User: The target is UPF0235 protein DTO96_100854 from Betaproteobacteria.

Target sequence: MIYLQERGGDVWLQVHVQPGAKHTAWAGEYGERIKIRLNAPPVEGRANTALTVWLAQQFGCVARNVVVLKGELSRTKTVCFSGMAGQYEEMRDRIALALRG

Starting minibinder: SEEELAEISIVIPLEEKIEPSDLEEIKRRAKEIFPNVRVVNINNVDNGKSALLFEIKLPGNEMSDEEIRRKLEEIVEEVLRKRREKQ

The two are predicted to dock like this:
């Protein structure tokens, strides 16, 4: 899974965000990124809270540990799950299952 | 015979935006343990979330990722504890 990587005790997720959706959902793979349709207004800088909260819910982790590392003002973002490298396989499997449905 | 360096990235979330003097102190202390460490200050404008990204190059068998994280967390916690005492 090219967009989900273990790095130094953390997990990094490469995302492409499409704001303005009614419901936040995984929206398939696009290149080397995973696409997320995001329930957030298409206003510069407004997506990161909705994105990080939703991602924390998907993996059952504390939102404080979910950080946008790159692309804060861009639709192409790098998200870090701090301290979660031990959960990489479970996270990969959850994404894979979600994309099948 | 030449030892290969591994690149290690550690992200430590912060509860608040960090002052420049505290960032410099964290960098100084981190370099005492990891001489080639690079530290990037991350601030997300829309949610006020902050973090430090540490990029370190080490021989791959010298220290576990967990031990590196613990040492960096101790540095961050000590520096930020001293700042709170000044409030």
């Amino acid at each position: 899974m090219i967009y989900l990587q273990e790095r130094g005790g953390d997990v990094w997720l490469q995302v492409h965000v499409q704001p303005g959706a009614k419901h936040t959902a995984w929206a398939g793979e696009y290149g080397e990124r995973i696409k997320i349709r995001l329930n957030a207004p298409p206003v510069e800088g407004r997506a990161n809270t909705a994105l990080t909260v939703w991602l924390a819910q998907q993996f059952g982790c504390v939102a404080r540990n979910v950080v946008v590392l790159k692309g804060e003002l861009s639709r192409t973002k790098t998200v870090c799950f701090s301290g979660m490298a031990g959960q990489y396989e479970e996270m990969r499997d959850r994404i894979a299952l979600a994309l099948r449905g | 015979s030449e030892e290969e360096l591994a690149e290690i990235s550690i992200v430590i979330p912060l509860e608040e935006k960090i002052e420049p003097s505290d960032l410099e102190e964290i960098k100084r202390r981190a370099k005492e343990i990891f001489p080639n460490v690079r530290v990037v200050n991350i601030n997300n404008v829309d949610n006020g979330k902050s973090a430090l990204l540490f990029e370190i190059k080490l021989p791959g068998n010298e220290m576990s990722d967990e031990e590196i994280r613990r040492k960096l967390e101790e540095i961050v916690e000590e520096v930020l504890r001293k700042r709170r005492e000044k409030q």

Model: All structures and outcomes here come from computation, so they may differ from what real binding experiments would show.

User: Does E4N+N44Q in the binder weaken binding?

Model: No, it is predicted to strengthen it, and this variant becomes the reference. The starting design cannot be placed reliably on the target, whereas this one can. Q44, on the binder's second strand, grazes target V67 and E72, while N4, in a loop, makes no lasting contact. Such light contacts hardly explain the gain, and neither substitution can be credited alone.

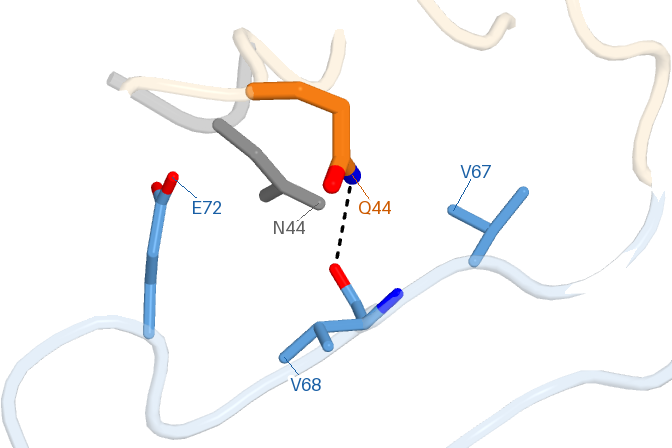
N44Q is shown with target V67, V68 and E72, with the old side chain gray, the new one orange and target residues blue. These views use one predicted model apiece and draw its polar contacts as dashes; the text goes by what most predictions agree on, which may be fewer bonds.

User: Say whether E15D raises binding.

Model: In the prediction it does, so D15 joins the reference. Both glutamate and aspartate in this binder loop lie against target R64 and form a salt bridge with it. The shorter aspartate may hold the same charge pair with less flexibility to give up.

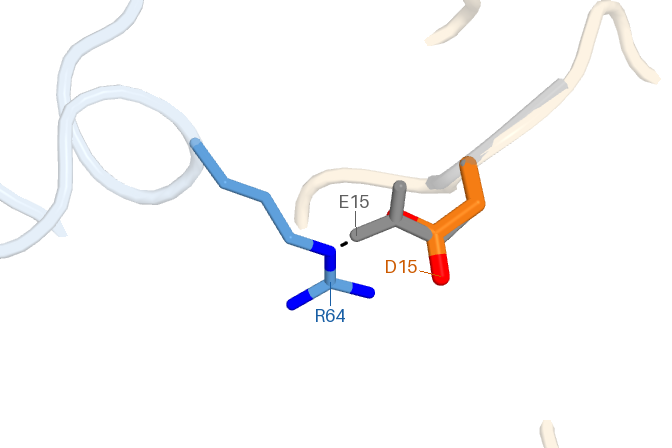
E15D is shown beside target R64.

User: What would you expect P13A+L14I+L53H to do to binding?

Model: Probably weaken it, so the reference stands. P13, on the binder's first strand, rests against target R64 and S82 and makes a backbone hydrogen bond to R64. Alanine loses that bond and only skims the surface, and I14 gives up leucine's faint contact with R64. On the third strand, H53 settles against target W12 and L69, and binder Q44 gains a hydrogen bond to the target's V68 backbone. The loss at 13 may outweigh these additions.

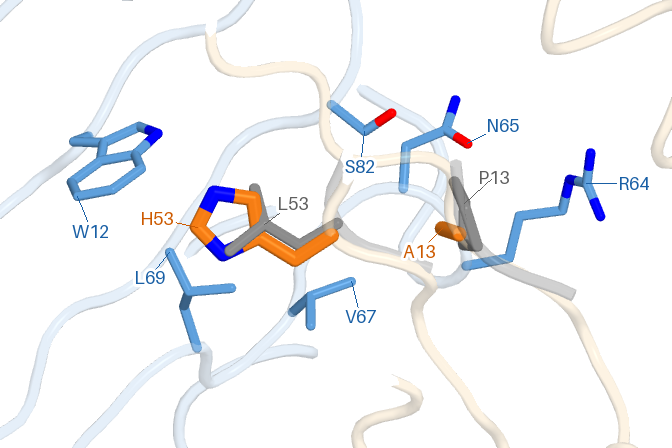
P13A and L53H are shown with target W12, R64, N65, V67, L69 and S82.

User: Does I12K+P13H weaken binding?

Model: Yes, the predicted loss is large, and no reliable complex forms. Binder I12 only brushes target S82, but P13 is an anchor at target R64. A new charge and a bulkier ring side by side may disturb the first strand, though their effects cannot be separated.

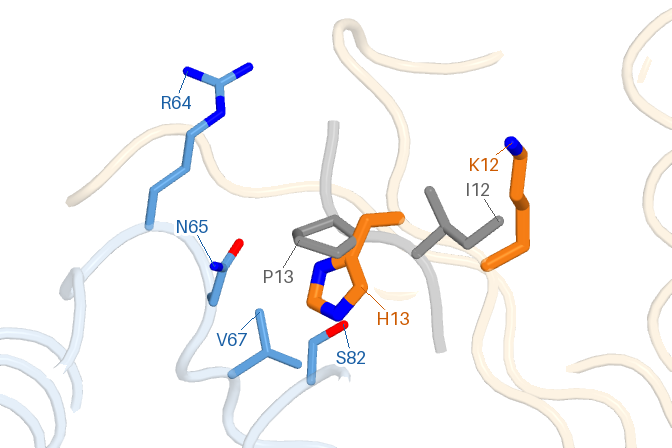
P13H and I12K are shown with target R64, N65, V67 and S82.

User: Say whether D46E+A51L+D65P raises binding.

Model: It doesn't; predicted binding falls. Binder D46, in a loop, hydrogen-bonds to target T49 and to the backbone of N48 and T49. This suits a carboxylate, since the first turn of a helix exposes backbone NH groups. Glutamate keeps those bonds and also reaches the target's R46 and A47 backbone. L51 touches target V67 and P65 touches target G8, as their predecessors do, and binder P13 gains contact with V67. The contacts do not explain the decline.

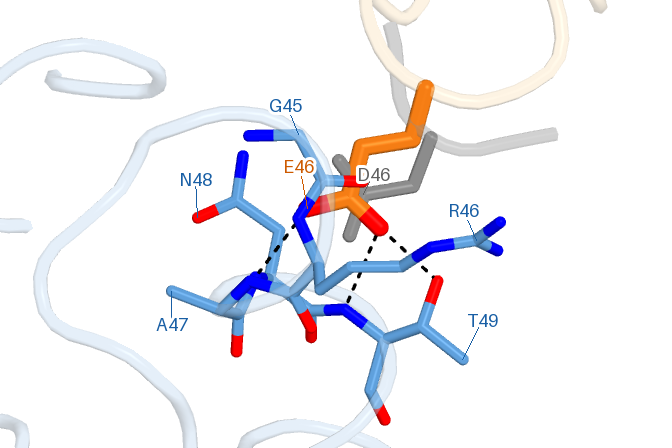
D46E is shown with target G45, R46, A47, N48 and T49.

User: What would you expect S9A to do, if anything?

Model: Probably weaken binding. Serine and alanine, on the binder's first strand, both lightly touch target R7 through D10 and W12. Removing the hydroxyl changes no evident contact, so the cause is unclear.

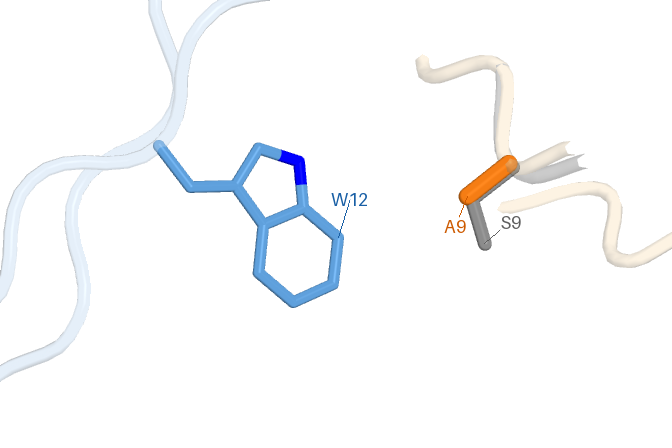
S9A is shown beside target W12.

User: Does S9H+I10M+D15N weaken binding?

Model: Yes, it is expected to. H9 and M10 turn light contacts into closer packing, on target W12 and G8 respectively. However, the neutral N15 makes only a hydrogen bond to target R64, where aspartate makes a salt bridge. The missing charge is a plausible cause, although it is not tested alone.

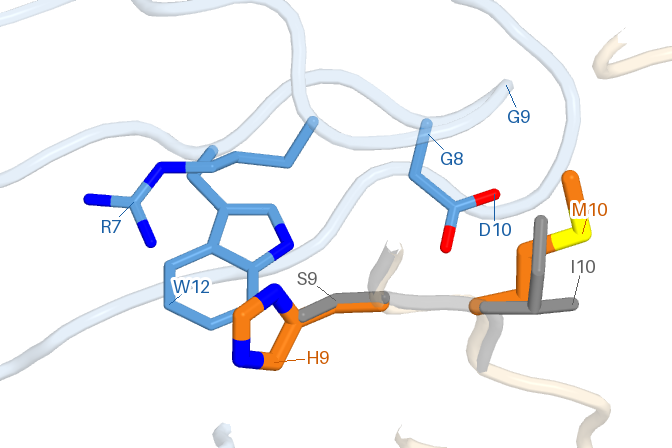
S9H and I10M are shown with target R7, G8, G9, D10 and W12.

User: Say whether V45K raises binding.

Model: It doesn't; predicted binding is about flat, and the reference keeps valine. Either residue in this binder loop leans on target E72 and hydrogen-bonds to it through the backbone. Lysine forms no salt bridge with that glutamate, which may be why its charge brings no benefit.

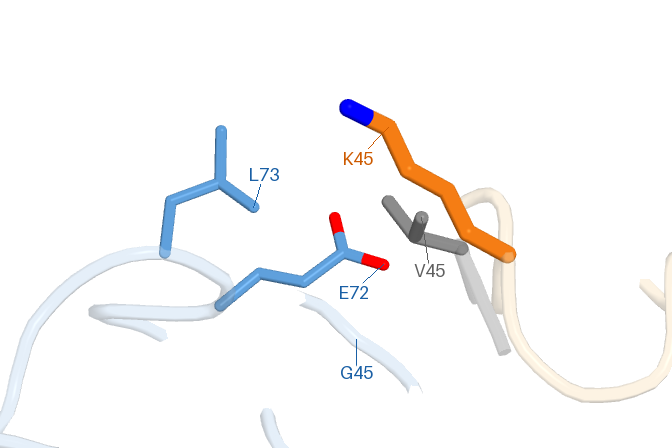
V45K is shown with target G45, E72 and L73.

User: What would you expect from V11I?

Model: Probably much weaker binding. V11, on the binder's first strand, makes backbone hydrogen bonds to target D10 and S82 and nestles against L69 and C80. Isoleucine keeps all of this and also reaches target V67, so no lost contact accounts for the drop. One inference is that the site is too snug for the extra carbon.

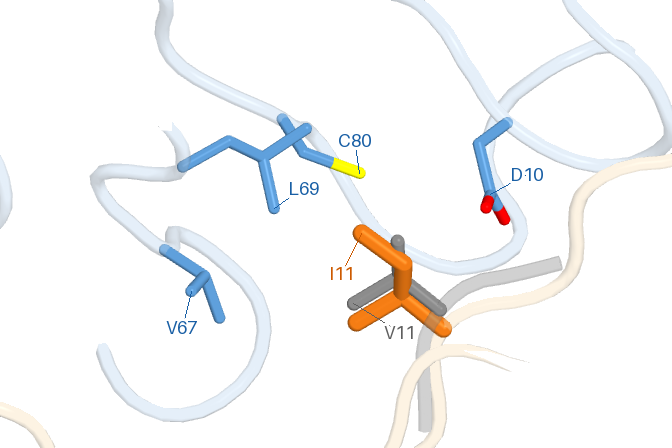
V11I is shown with target D10, V67, L69 and C80.

User: Does S9Y+D15H+D46S weaken binding?

Model: Yes, sharply in the prediction, which no longer finds a dependable binding position. The variant removes the binder carboxylates that engage target R64 and the helix start at N48 and T49, and puts a large ring at position 9. Any of these could contribute.

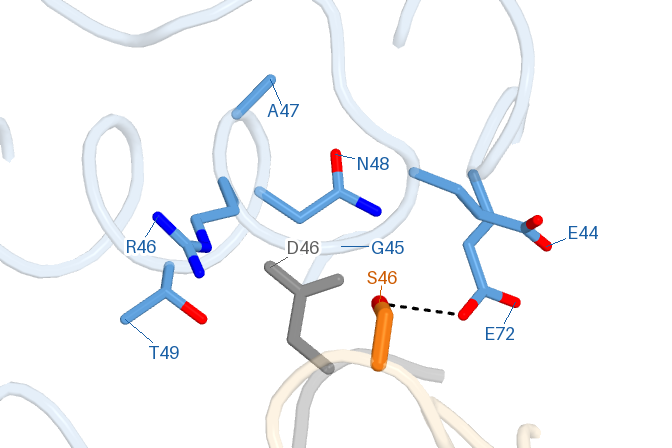
D46S is shown with target E44 through T49 and E72.

User: Say whether D46T+A51G raises binding.

Model: It doesn't; it is predicted to lower it. T46 abandons the hydrogen bonds to target N48 and T49 and engages G45 and E72 instead, while binder V45 loses its packing on E72. Without alanine's methyl, G51 loses hold of target V67. New hydrogen bonds from binder Q44 and K49 to the target backbone, at V68 and A63, apparently do not compensate.

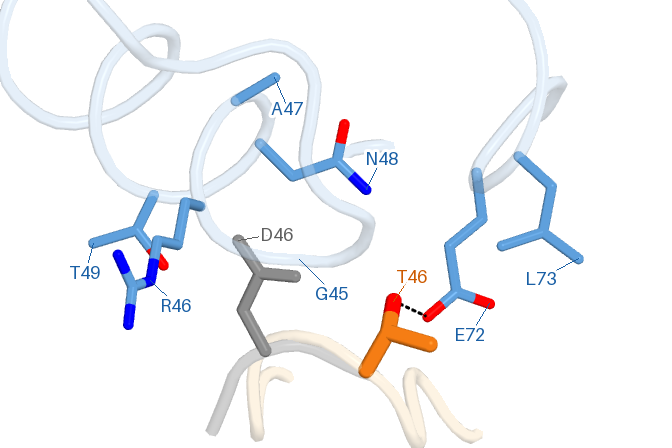
D46T is shown with target G45 through T49, E72 and L73.

User: What would you expect L14Q+V45N to do?

Model: Probably weaken binding greatly, as the model cannot place this variant with confidence. In the reference, binder L14 grazes target R64 and V45 sits against target E72. Both turn polar here, but position 45 tolerates lysine, so polarity there is an incomplete explanation. The loops themselves may change shape.

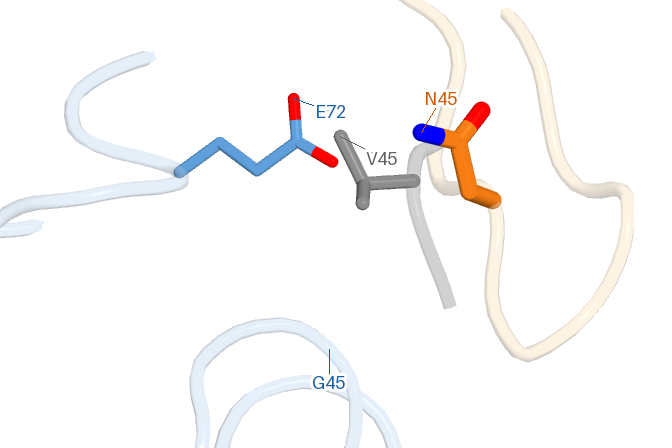
V45N is shown with target G45 and E72.

User: Does I10V+I12L weaken binding?

Model: No, predicted binding looks essentially unaffected, and the reference stays. V10 still brushes target D10 but no longer G9, and L12 drops a faint contact with target S82. These first-strand side chains seem peripheral enough to accept similar hydrophobic replacements.

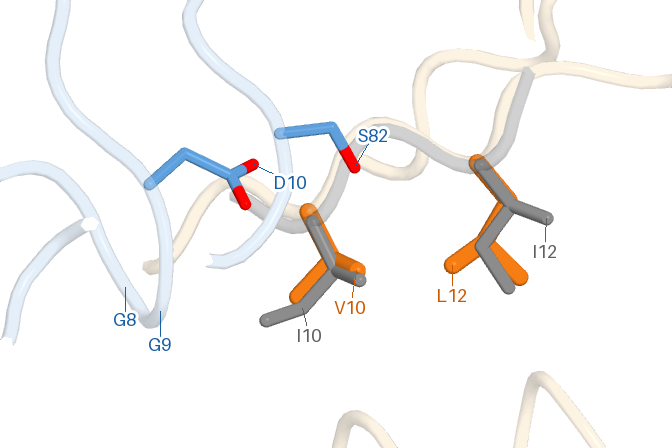
I10V and I12L are shown with target G8, G9, D10 and S82.

User: Say whether L14A+Q44M+R83K raises binding.

Model: It doesn't; predicted binding drops steeply, with no trustworthy arrangement of the two proteins. In the reference, binder L14 and Q44 touch the target only lightly, and R83, on the second helix, has no consistent contact. Those contacts do not explain so large a loss.

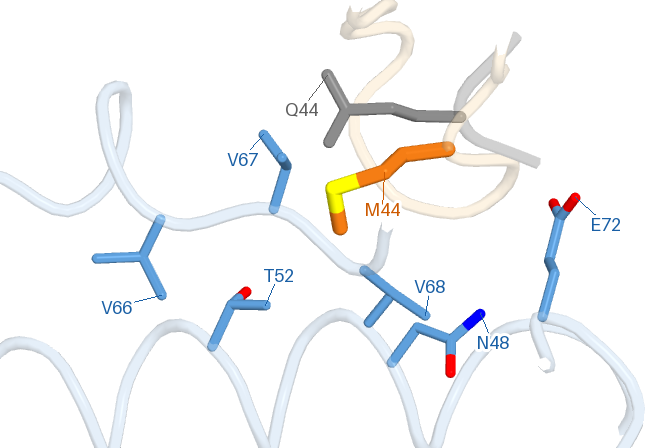
Q44M is shown with target N48, T52, V66, V67, V68 and E72.

User: What would you expect from I42A+Q44M?

Model: Probably far weaker binding, again without a reliable complex. I42, on the binder's second strand, covers target L69, and alanine is likely too short to do so. Methionine also lacks the hydrogen-bonding amide of Q44. Both variants containing Q44M fare badly, which casts suspicion on it without isolating it.

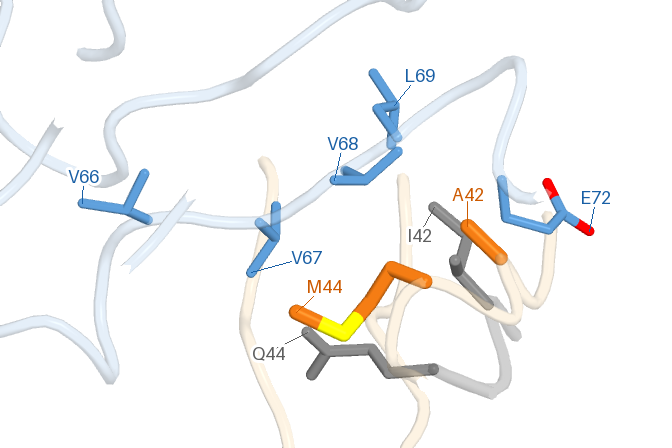
Q44M and I42A are shown with target V66, V67, V68, L69 and E72.

User: Does N47Q weaken binding?

Model: No, the model has it strengthening binding, and this becomes the reference. Asparagine in this binder loop makes no steady contact, while glutamine just reaches target T49 and T52. Binder Q44 also closes onto target V67, although D46 loses its packing on target N48. The extra methylene plausibly brings the amide within range of the helix's threonines.

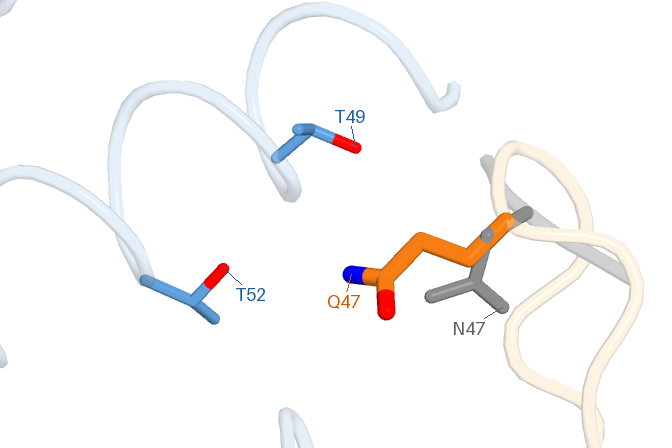
N47Q is shown with target T49 and T52.

User: Say whether S9P+D65P raises binding.

Model: It is predicted to, and both prolines carry forward. P9 lies against target R7 and W12, which serine only skims. P65, on the binder's second helix, keeps the contact with target G8. Binder Q47 gains a hydrogen bond to target T52, while Q44 eases off V67. Proline may help by offering tryptophan a compact, rigid ring. Neither substitution is isolated, though, and D65P also appears in an earlier variant that fares worse.

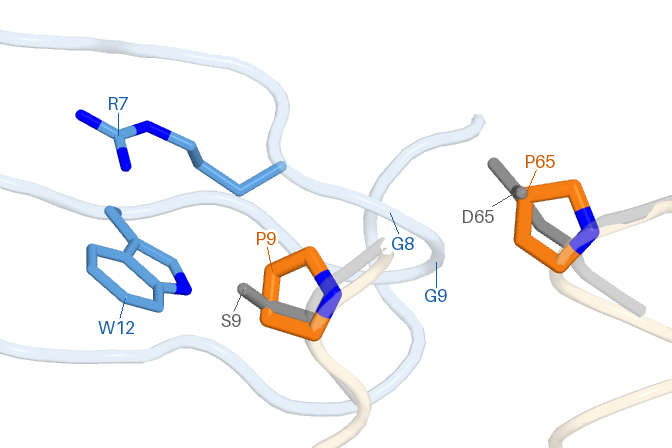
S9P and D65P are shown with target R7, G8, G9 and W12.

User: What would you expect I10T+N43P+K49R to do?

Model: Probably strengthen binding, so all three enter the reference. On the binder's third strand, K49 has no stable contact, but arginine lies along target R64 and hydrogen-bonds to its backbone, a role that suits the long side chain and its guanidinium group. T10 and P43 remain in light contact with target D10 and E72 respectively. Binder Q44 regains its packing on target V67 and bonds to the V68 backbone. R49 shows the clearest change, but the gain belongs to the set.

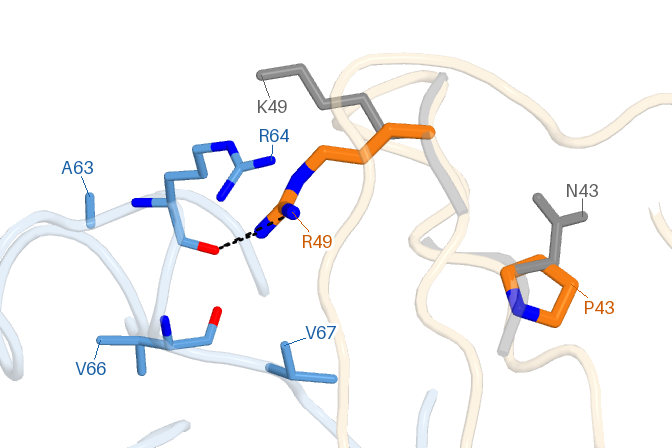
K49R and N43P are shown with target A63, R64, V66 and V67.

User: Which design is best overall?

Model: That last variant, which has a confidently modelled interface and far better predicted binding than the start. It carries E4N+S9P+I10T+E15D+N43P+N44Q+N47Q+K49R+D65P.

Final sequence: SEENLAEIPTVIPLDEKIEPSDLEEIKRRAKEIFPNVRVVNIPQVDQGRSALLFEIKLPGNEMSPEEIRRKLEEIVEEVLRKRREKQ

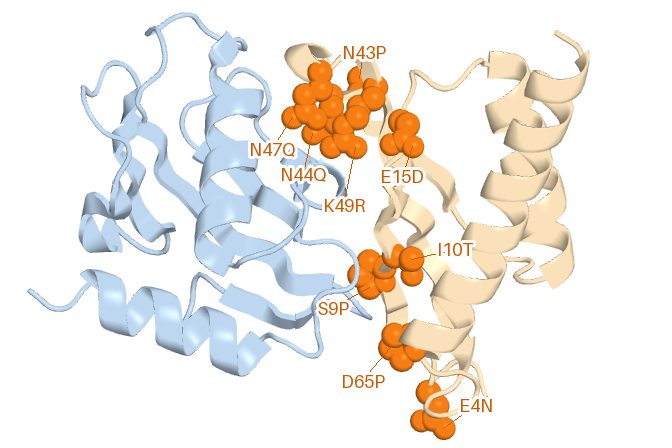
The whole final complex is shown with the target pale blue, the binder pale orange and side chains that differ from the start as orange spheres.

User: What does this target want from a binder?

Model: The predictions favor compact nonpolar side chains over the target's V67, L69 and C80, supplied by binder V11, I42 and A51, with the V11 backbone bonded to target D10 and S82. Binder prolines at 9, 13 and 65 meet target W12, R64 and G8 respectively, and V45 rests on target E72.

Around this patch, they favor polar groups of suitable length. Binder D15 pairs with target R64, while R49 bonds to that residue's backbone. Binder Q44 reaches the target's V68 backbone, and D46 and Q47 hold target T49 and T52. Binder R69, never varied, forms a salt bridge with target D10 and a hydrogen bond with S82.

The clearest substitutions to avoid are V11I and S9A, each unfavorable alone. Evidence from combined substitutions also argues against replacing binder P13 or L14, shrinking I42 or A51, removing the charge at 15 or 46, and putting methionine at 44. Extra contacts alone do not ensure stronger predicted binding.